Target, 3-dehydroquinate dehydratase: MKIAIIHGPNLNMLGKRSKEHYGILTLDEICDMIIEKFPSVDFIFFQSNHEGQIIDFIQDVYVDGLVINAGAYTHTSIAIRDALEILTIPKIEVHLSNIYLREPFRHTNYIKDVVLKTFYGEKELSYLKGIQFLVEKIQEIK

Starting nanobody, numbered sequentially: QVQLQESGGGLVQAGGSLRLSCAASGSISDTDVVGWYRQAPGKQREFVAISSGSFRFYAGSVKGRFTISRDNAKNTVYLQMNSLEPEDTAVYYCNVQKPSGFYWGQGTQVTVSA

In silico complex, binder last:
Amino acid sequence: MKIAIIHGPNLNMLGKRSKEHYGILTLDEICDMIIEKFPSVDFIFFQSNHEGQIIDFIQDVYVDGLVINAGAYTHTSIAIRDALEILTIPKIEVHLSNIYLREPFRHTNYIKDVVLKTFYGEKELSYLKGIQFLVEKIQEIK
Amino acid sequence: QVQLQESGGGLVQAGGSLRLSCAASGSISDTDVVGWYRQAPGKQREFVAISSGSFRFYAGSVKGRFTISRDNAKNTVYLQMNSLEPEDTAVYYCNVQKPSGFYWGQGTQVTVSA
Repeated sequence: MKIAIIHGPNLNMLGKRSKEHYGILTLDEICDMIIEKFPSVDFIFFQSNHEGQIIDFIQDVYVDGLVINAGAYTHTSIAIRDALEILTIPKIEVHLSNIYLREPFRHTNYIKDVVLKTFYGEKELSYLKGIQFLVEKIQEIK
Repeated sequence: QVQLQESGGGLVQAGGSLRLSCAASGSISDTDVVGWYRQAPGKQREFVAISSGSFRFYAGSVKGRFTISRDNAKNTVYLQMNSLEPEDTAVYYCNVQKPSGFYWGQGTQVTVSA
């Protein structure tokens, strides 16, 4: 089973951002935690600050399921939304923070309607819960 | 647990070629994810190339000029860089993603002169 995990802009700076919203773990530490918790899954971790590069990756990747934390592009990118909509594989969305308790401009989510479910507001636990859900969905299809 | 060491960087004229190597202290399997990233002075680290099995993906700025490859028998990852441009000047980092963890090299400097 192969799962791609996409991180959008500024998520490469985790560990230097607000601990209240994002927790204390770096992106590498989150990736290591994911690998440890799901040793039977082959992951591809990919991070980019560039909208077009994220779109190109989505178009080219060949995996059983997809996890996306699009960062700020969650609130602004119809282009990423449309790229995700083309994929027929199971997809889920993750956020470290609770975006609905933050600035009003973060309440718009262009990704939620093209994924199976959004997991948010539990920092790194959002990933573990989201990936467990995704693994179960992939297994149901097989 | 896995240590990565890049080599093969240096100074090259525009239009030239370099081959970067990344030696791993442990085994690299065909399903392990290998990649190259770079960081230019005053910029953030950016994606260059990634590979897993038969899958290959390149940054648009290097596609057609750079080729990621590996020799699993030698536990080594390569980046062949052709038609180099001054904009390719950066420190290049190797990345390996294994079931045991997520690993980075120390980096190798590539400088492309006009």

All structures and outcomes here are computed, with each verdict resting on a predicted interface score rather than an experiment.

## Design 1

Pro99Thr with Phe102Asp, both in the binder's CDR3, is predicted to be severely damaging. Pro99 only grazes target Ile35, but Phe102 lies against target Asp28, Cys31 and Phe45. The variant has no reliable pose, plausibly because it removes a ring and brings a negative charge toward Asp28.

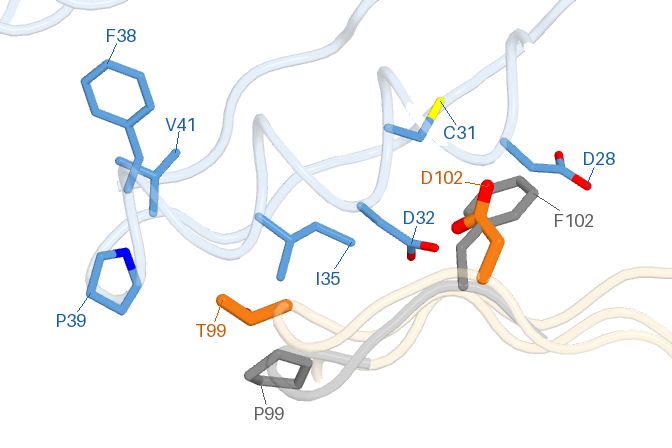
Phe102Asp and Pro99Thr overlaid on the earlier pose, with old side chains gray, new ones orange, and target residues, including Asp28, Cys31 and Ile35, blue. Throughout, dashed lines are the polar contacts of just the one model drawn; a bond that most other predictions lack is treated as absent in the text.

## Design 2

Phe55Tyr (CDR2) plus Ser100Leu (CDR3) is expected to give a weaker binder than the start. Phe55 rests on target Phe57, Asp60 and Val61, while Ser100 hardly reaches target Ile35. A hydroxyl may suit Phe55's largely nonpolar patch poorly, but the variant cannot be placed confidently.

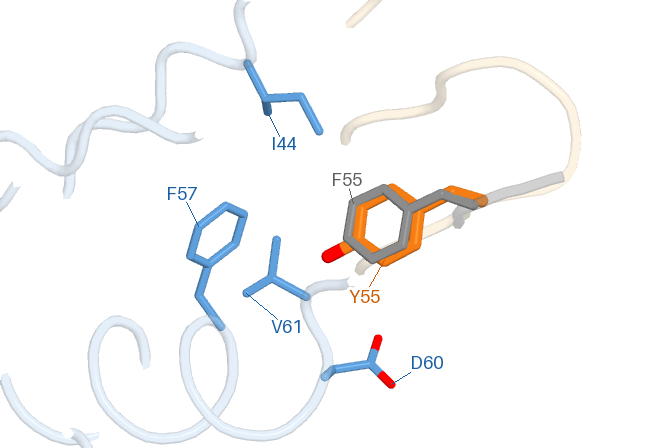
Phe55Tyr beside target Ile44, Phe57, Asp60 and Val61.

## Design 3

Pro99Lys and Phe102Tyr are predicted to strengthen binding. Lys99 forms a salt bridge with target Asp42, which proline cannot do. Tyr102 keeps the old ring's packing and the backbone hydrogen bond to target Asp32, and adds target Ile35. Binder Arg45 also gains a salt bridge to target Asp28. Charge pairing and broader packing may both help, and this design replaces the start as the reference.

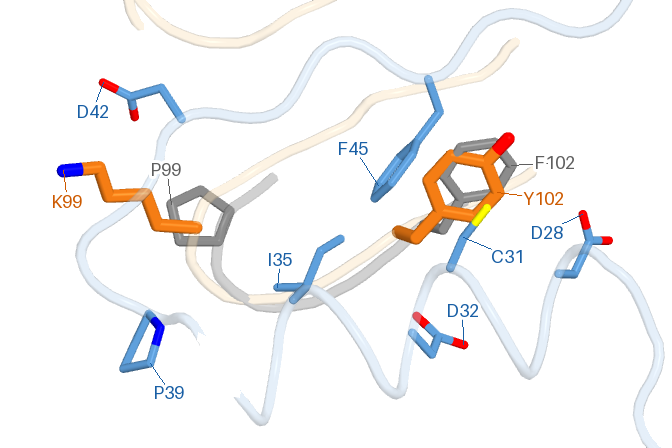
Phe102Tyr and Pro99Lys with target Asp28, Ile35, Asp42 and Phe45.

## Design 4

Ala59Gly (CDR2) with Ser100Asp is inferior to the reference by the score. The two positions still only brush target Gln53 and Ile35, respectively, but binder Arg45 loses its salt bridge. Local contacts explain little, though extra negative charge may be unwelcome on this acidic face.

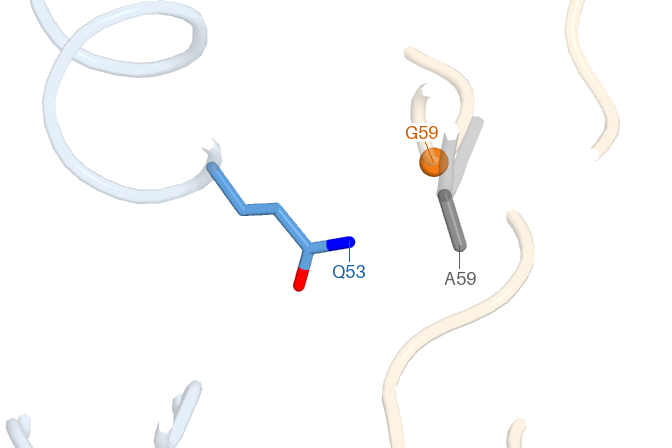
Ala59Gly next to target Gln53.

## Design 5

Gln97Val and Ser100Gly, both in CDR3, are predicted to be highly advantageous. Val97 gives up glutamine's hydrogen bond to the backbone of target Phe45 but packs against both Phe43 and Phe45. Gly100 makes a backbone-to-backbone hydrogen bond with target Pro39, perhaps because glycine lets the loop bend closer.

Elsewhere, binder Phe55 reaches target Ile44, and Lys99 settles against target Ser40 and Asp42. Binder Trp104 loses its contacts with target Asp28, and Tyr102 its backbone bond to target Asp32. Both substitutions carry forward into the new reference.

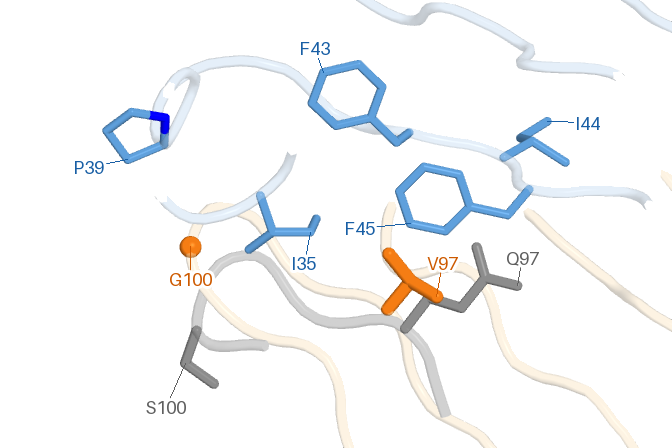
Gln97Val and Ser100Gly with target Pro39, Phe43 and Phe45.

## Design 6

Thr31Leu (CDR1) with Gly101Pro (CDR3) is predicted to weaken binding sharply. In the reference, Thr31's backbone hydrogen-bonds to target Lys2 and Gly101 skims target Ile35. No dependable pose emerges. Proline could distort the loop beside Gly100, although the leucine may contribute too.

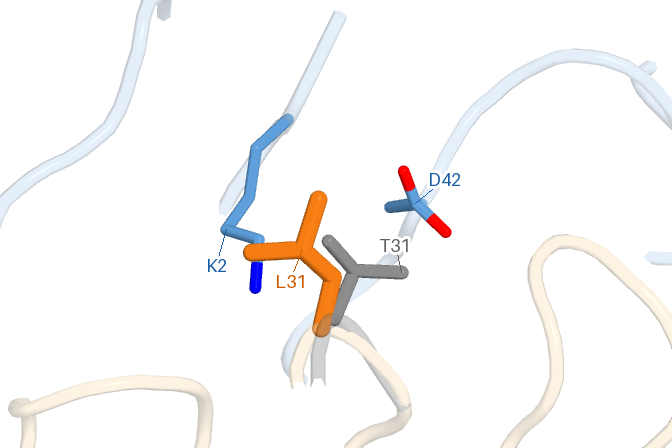
Thr31Leu overlaid on the earlier pose near target Lys2 and Asp42.

## Design 7

Ser52Gln plus Phe55Tyr, both in CDR2, is far inferior by the score. Gln52 preserves serine's hydrogen bond to target Lys2 and adds packing there. Tyr55, however, retains only target Asp60, losing Ile44, Phe57 and Val61. That lost hydrophobic contact seems the likelier cause.

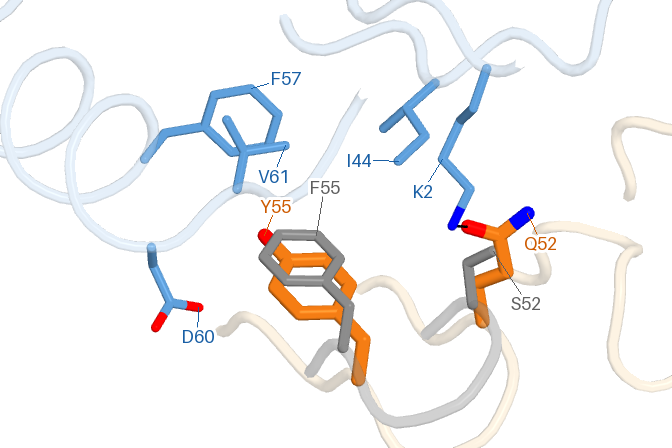
Phe55Tyr and Ser52Gln with target Lys2, Ile44, Phe57, Asp60 and Val61.

## Design 8

With Thr31Pro and Lys99Tyr, the nanobody is expected to be a much weaker binder. Tyrosine cannot reproduce Lys99's salt bridge to target Asp42, and proline may disturb the CDR1 backbone that bonds to target Lys2. Both explanations are inferences, since the pose is uncertain.

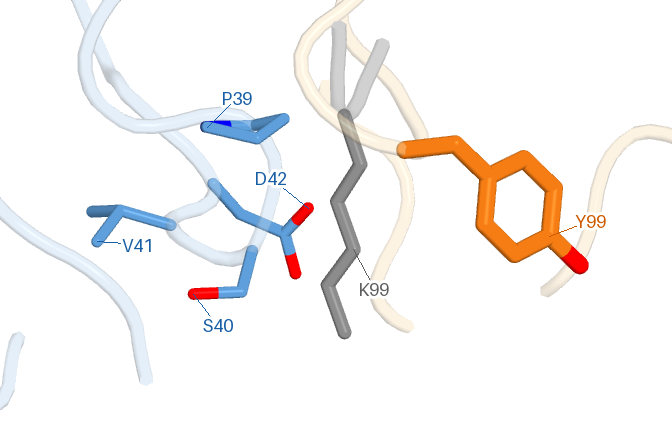
Lys99Tyr beside target Pro39, Ser40, Val41 and Asp42.

## Design 9

Phe57Trp (CDR2) and Tyr102Pro are predicted to be very damaging. Binder Phe57 sits among target Phe46, Gln53, Asp56 and Phe57, where tryptophan may be too bulky. Proline removes Tyr102's ring and the hydroxyl, the likely source of its hydrogen bond to target Asp28. The new contacts cannot be read with confidence.

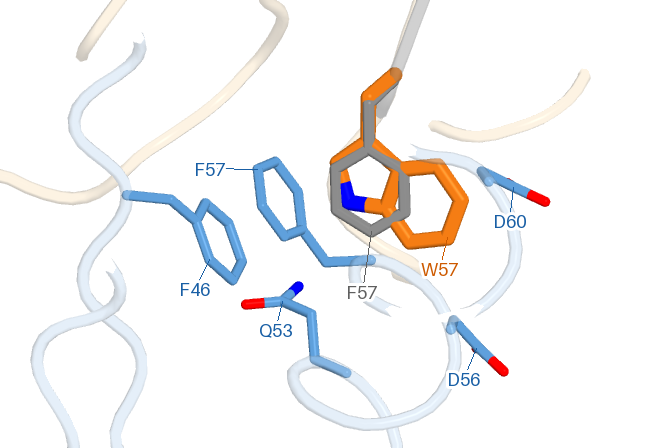
Phe57Trp overlaid on the earlier pose among target Phe46, Gln53, Asp56 and Phe57.

## Design 10

Phe55Leu with Tyr102Phe is predicted to weaken binding. Leu55 touches only target Asp60, as Tyr55 did, suggesting that this patch needs phenylalanine's shape as well as its hydrophobicity. Phe102 packs against target Asp28, Cys31, Ile35 and Phe45 but lacks the hydrogen bond to Asp28. Either loss could matter.

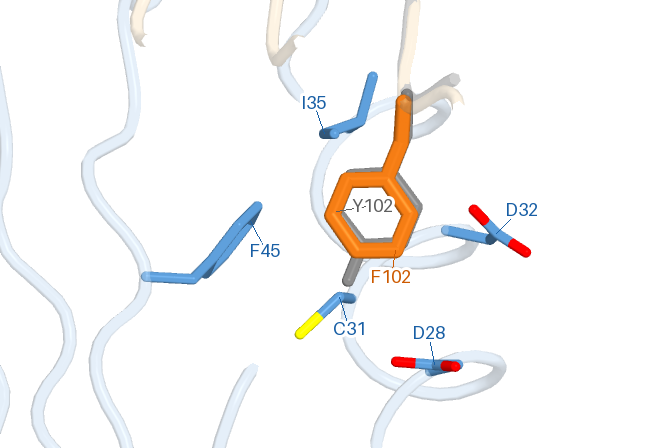
Tyr102Phe with target Asp28, Cys31, Ile35 and Phe45.

## Design 11

By the score, Phe57Tyr with Tyr102Val is greatly inferior to the reference. The first adds a hydroxyl near target Phe46 and Phe57, where burying it may be costly. The second is probably too short to cover target Cys31 and Phe45. Neither idea can be checked, as no credible pose is found.

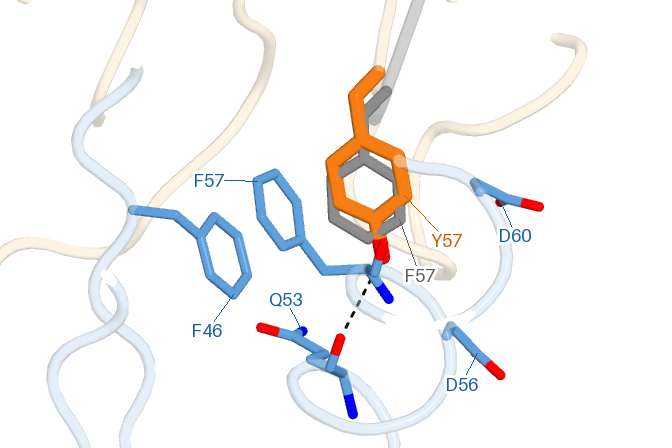
Phe57Tyr among target Phe46, Gln53, Asp56 and Phe57.

## Design 12

Ile50Met and Ala59Tyr, both in CDR2, are predicted to be advantageous. Ile50 scarcely meets target Ile44 and Phe57, whereas the longer, flexible Met50 packs against both and against Phe46. Tyr59 turns alanine's glancing contact with target Gln53 into real packing. Both seem to fill spare room, and the pair joins the reference.

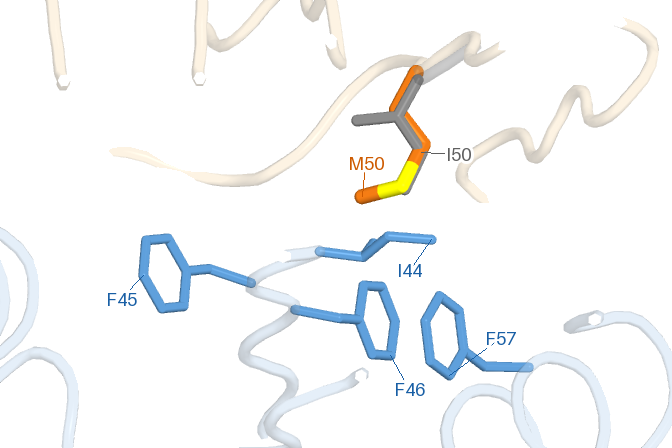
Ile50Met with target Ile44, Phe45, Phe46 and Phe57.

## Design 13

A far weaker binder is expected from Tyr59His plus Tyr102Val. The pose shifts: His59 has no stable target contact, and Val102 lands on target Asp56, away from tyrosine's site at Asp28, Cys31 and Phe45. Binder Arg45 loses its salt bridge, and Met50 leaves target Ile44 and Phe57. One or both tyrosines may therefore help orient the nanobody.

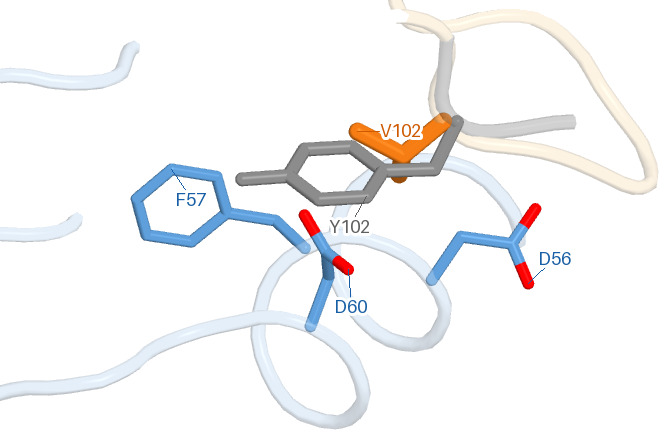
Tyr102Val near target Asp56, Phe57 and Asp60, with the old binder overlaid on the new pose.

## Design 14

Phe57Trp with Gly100Arg is predicted to weaken binding greatly. Tryptophan may again crowd target Phe46 and Phe57, while arginine may disfavor the backbone shape that lets Gly100 bond to target Pro39. The variant's placement is too uncertain to tell.

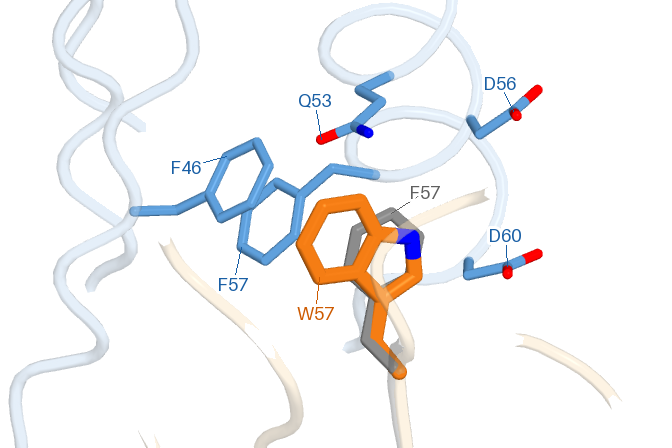
Phe57Trp superimposed on the earlier pose beside target Phe46, Asp56 and Phe57.

## Design 15

Tyr59Lys and Gly100Asp are predicted to be strongly damaging. Lysine removes the ring lying on target Gln53, and aspartate puts a less flexible, charged residue by target Pro39. No trustworthy pose results, and either substitution could be responsible.

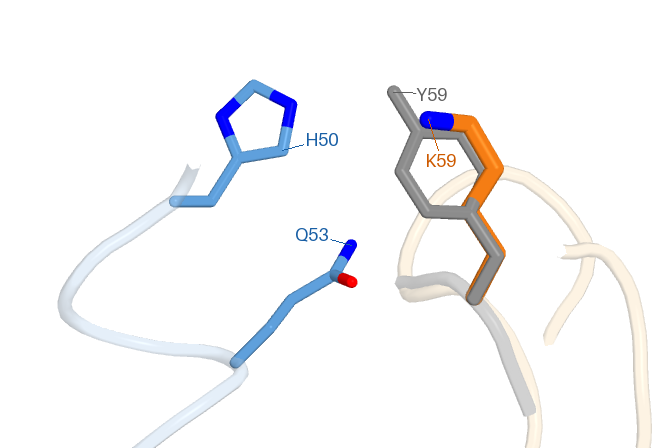
Tyr59Lys overlaid on the earlier pose near target His50 and Gln53.

## What the predictions favor

Design 12 is the best overall and is expected to be a much stronger binder than the start. It carries Ile50Met, Ala59Tyr, Gln97Val, Pro99Lys, Ser100Gly and Phe102Tyr.

Final sequence: QVQLQESGGGLVQAGGSLRLSCAASGSISDTDVVGWYRQAPGKQREFVAMSSGSFRFYYGSVKGRFTISRDNAKNTVYLQMNSLEPEDTAVYYCNVVKKGGYYWGQGTQVTVSA

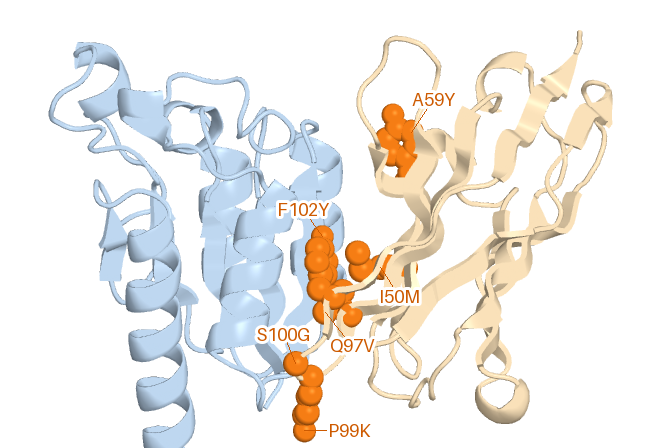
The final complex, with the target pale blue, the binder pale orange and side chains that differ from the start as orange spheres.

Because substitutions come in pairs, preferences at single positions are inferred. The predictions favor nonpolar coverage of the target strand from Phe43 to Phe46 and of target Phe57, supplied by binder Val33, Phe47, Met50, Phe55, Phe57 and Val97. They also favor tyrosine at binder position 59, against target Gln53, and at 102, where it packs and hydrogen-bonds to target Asp28.

Around that core, positive binder residues Arg45 and Lys99 pair with target Asp28 and Asp42. Gly100 offers its backbone to target Pro39, while Ser52 and the backbone of Thr31 hold target Lys2.

The changes to avoid in the binder are those seen in designs predicted to be weaker: replacing Phe55 or Phe57 even with another aromatic, removing the ring at 102, giving up Tyr59, Lys99 or Gly100, and introducing aspartate or proline around positions 100 to 102.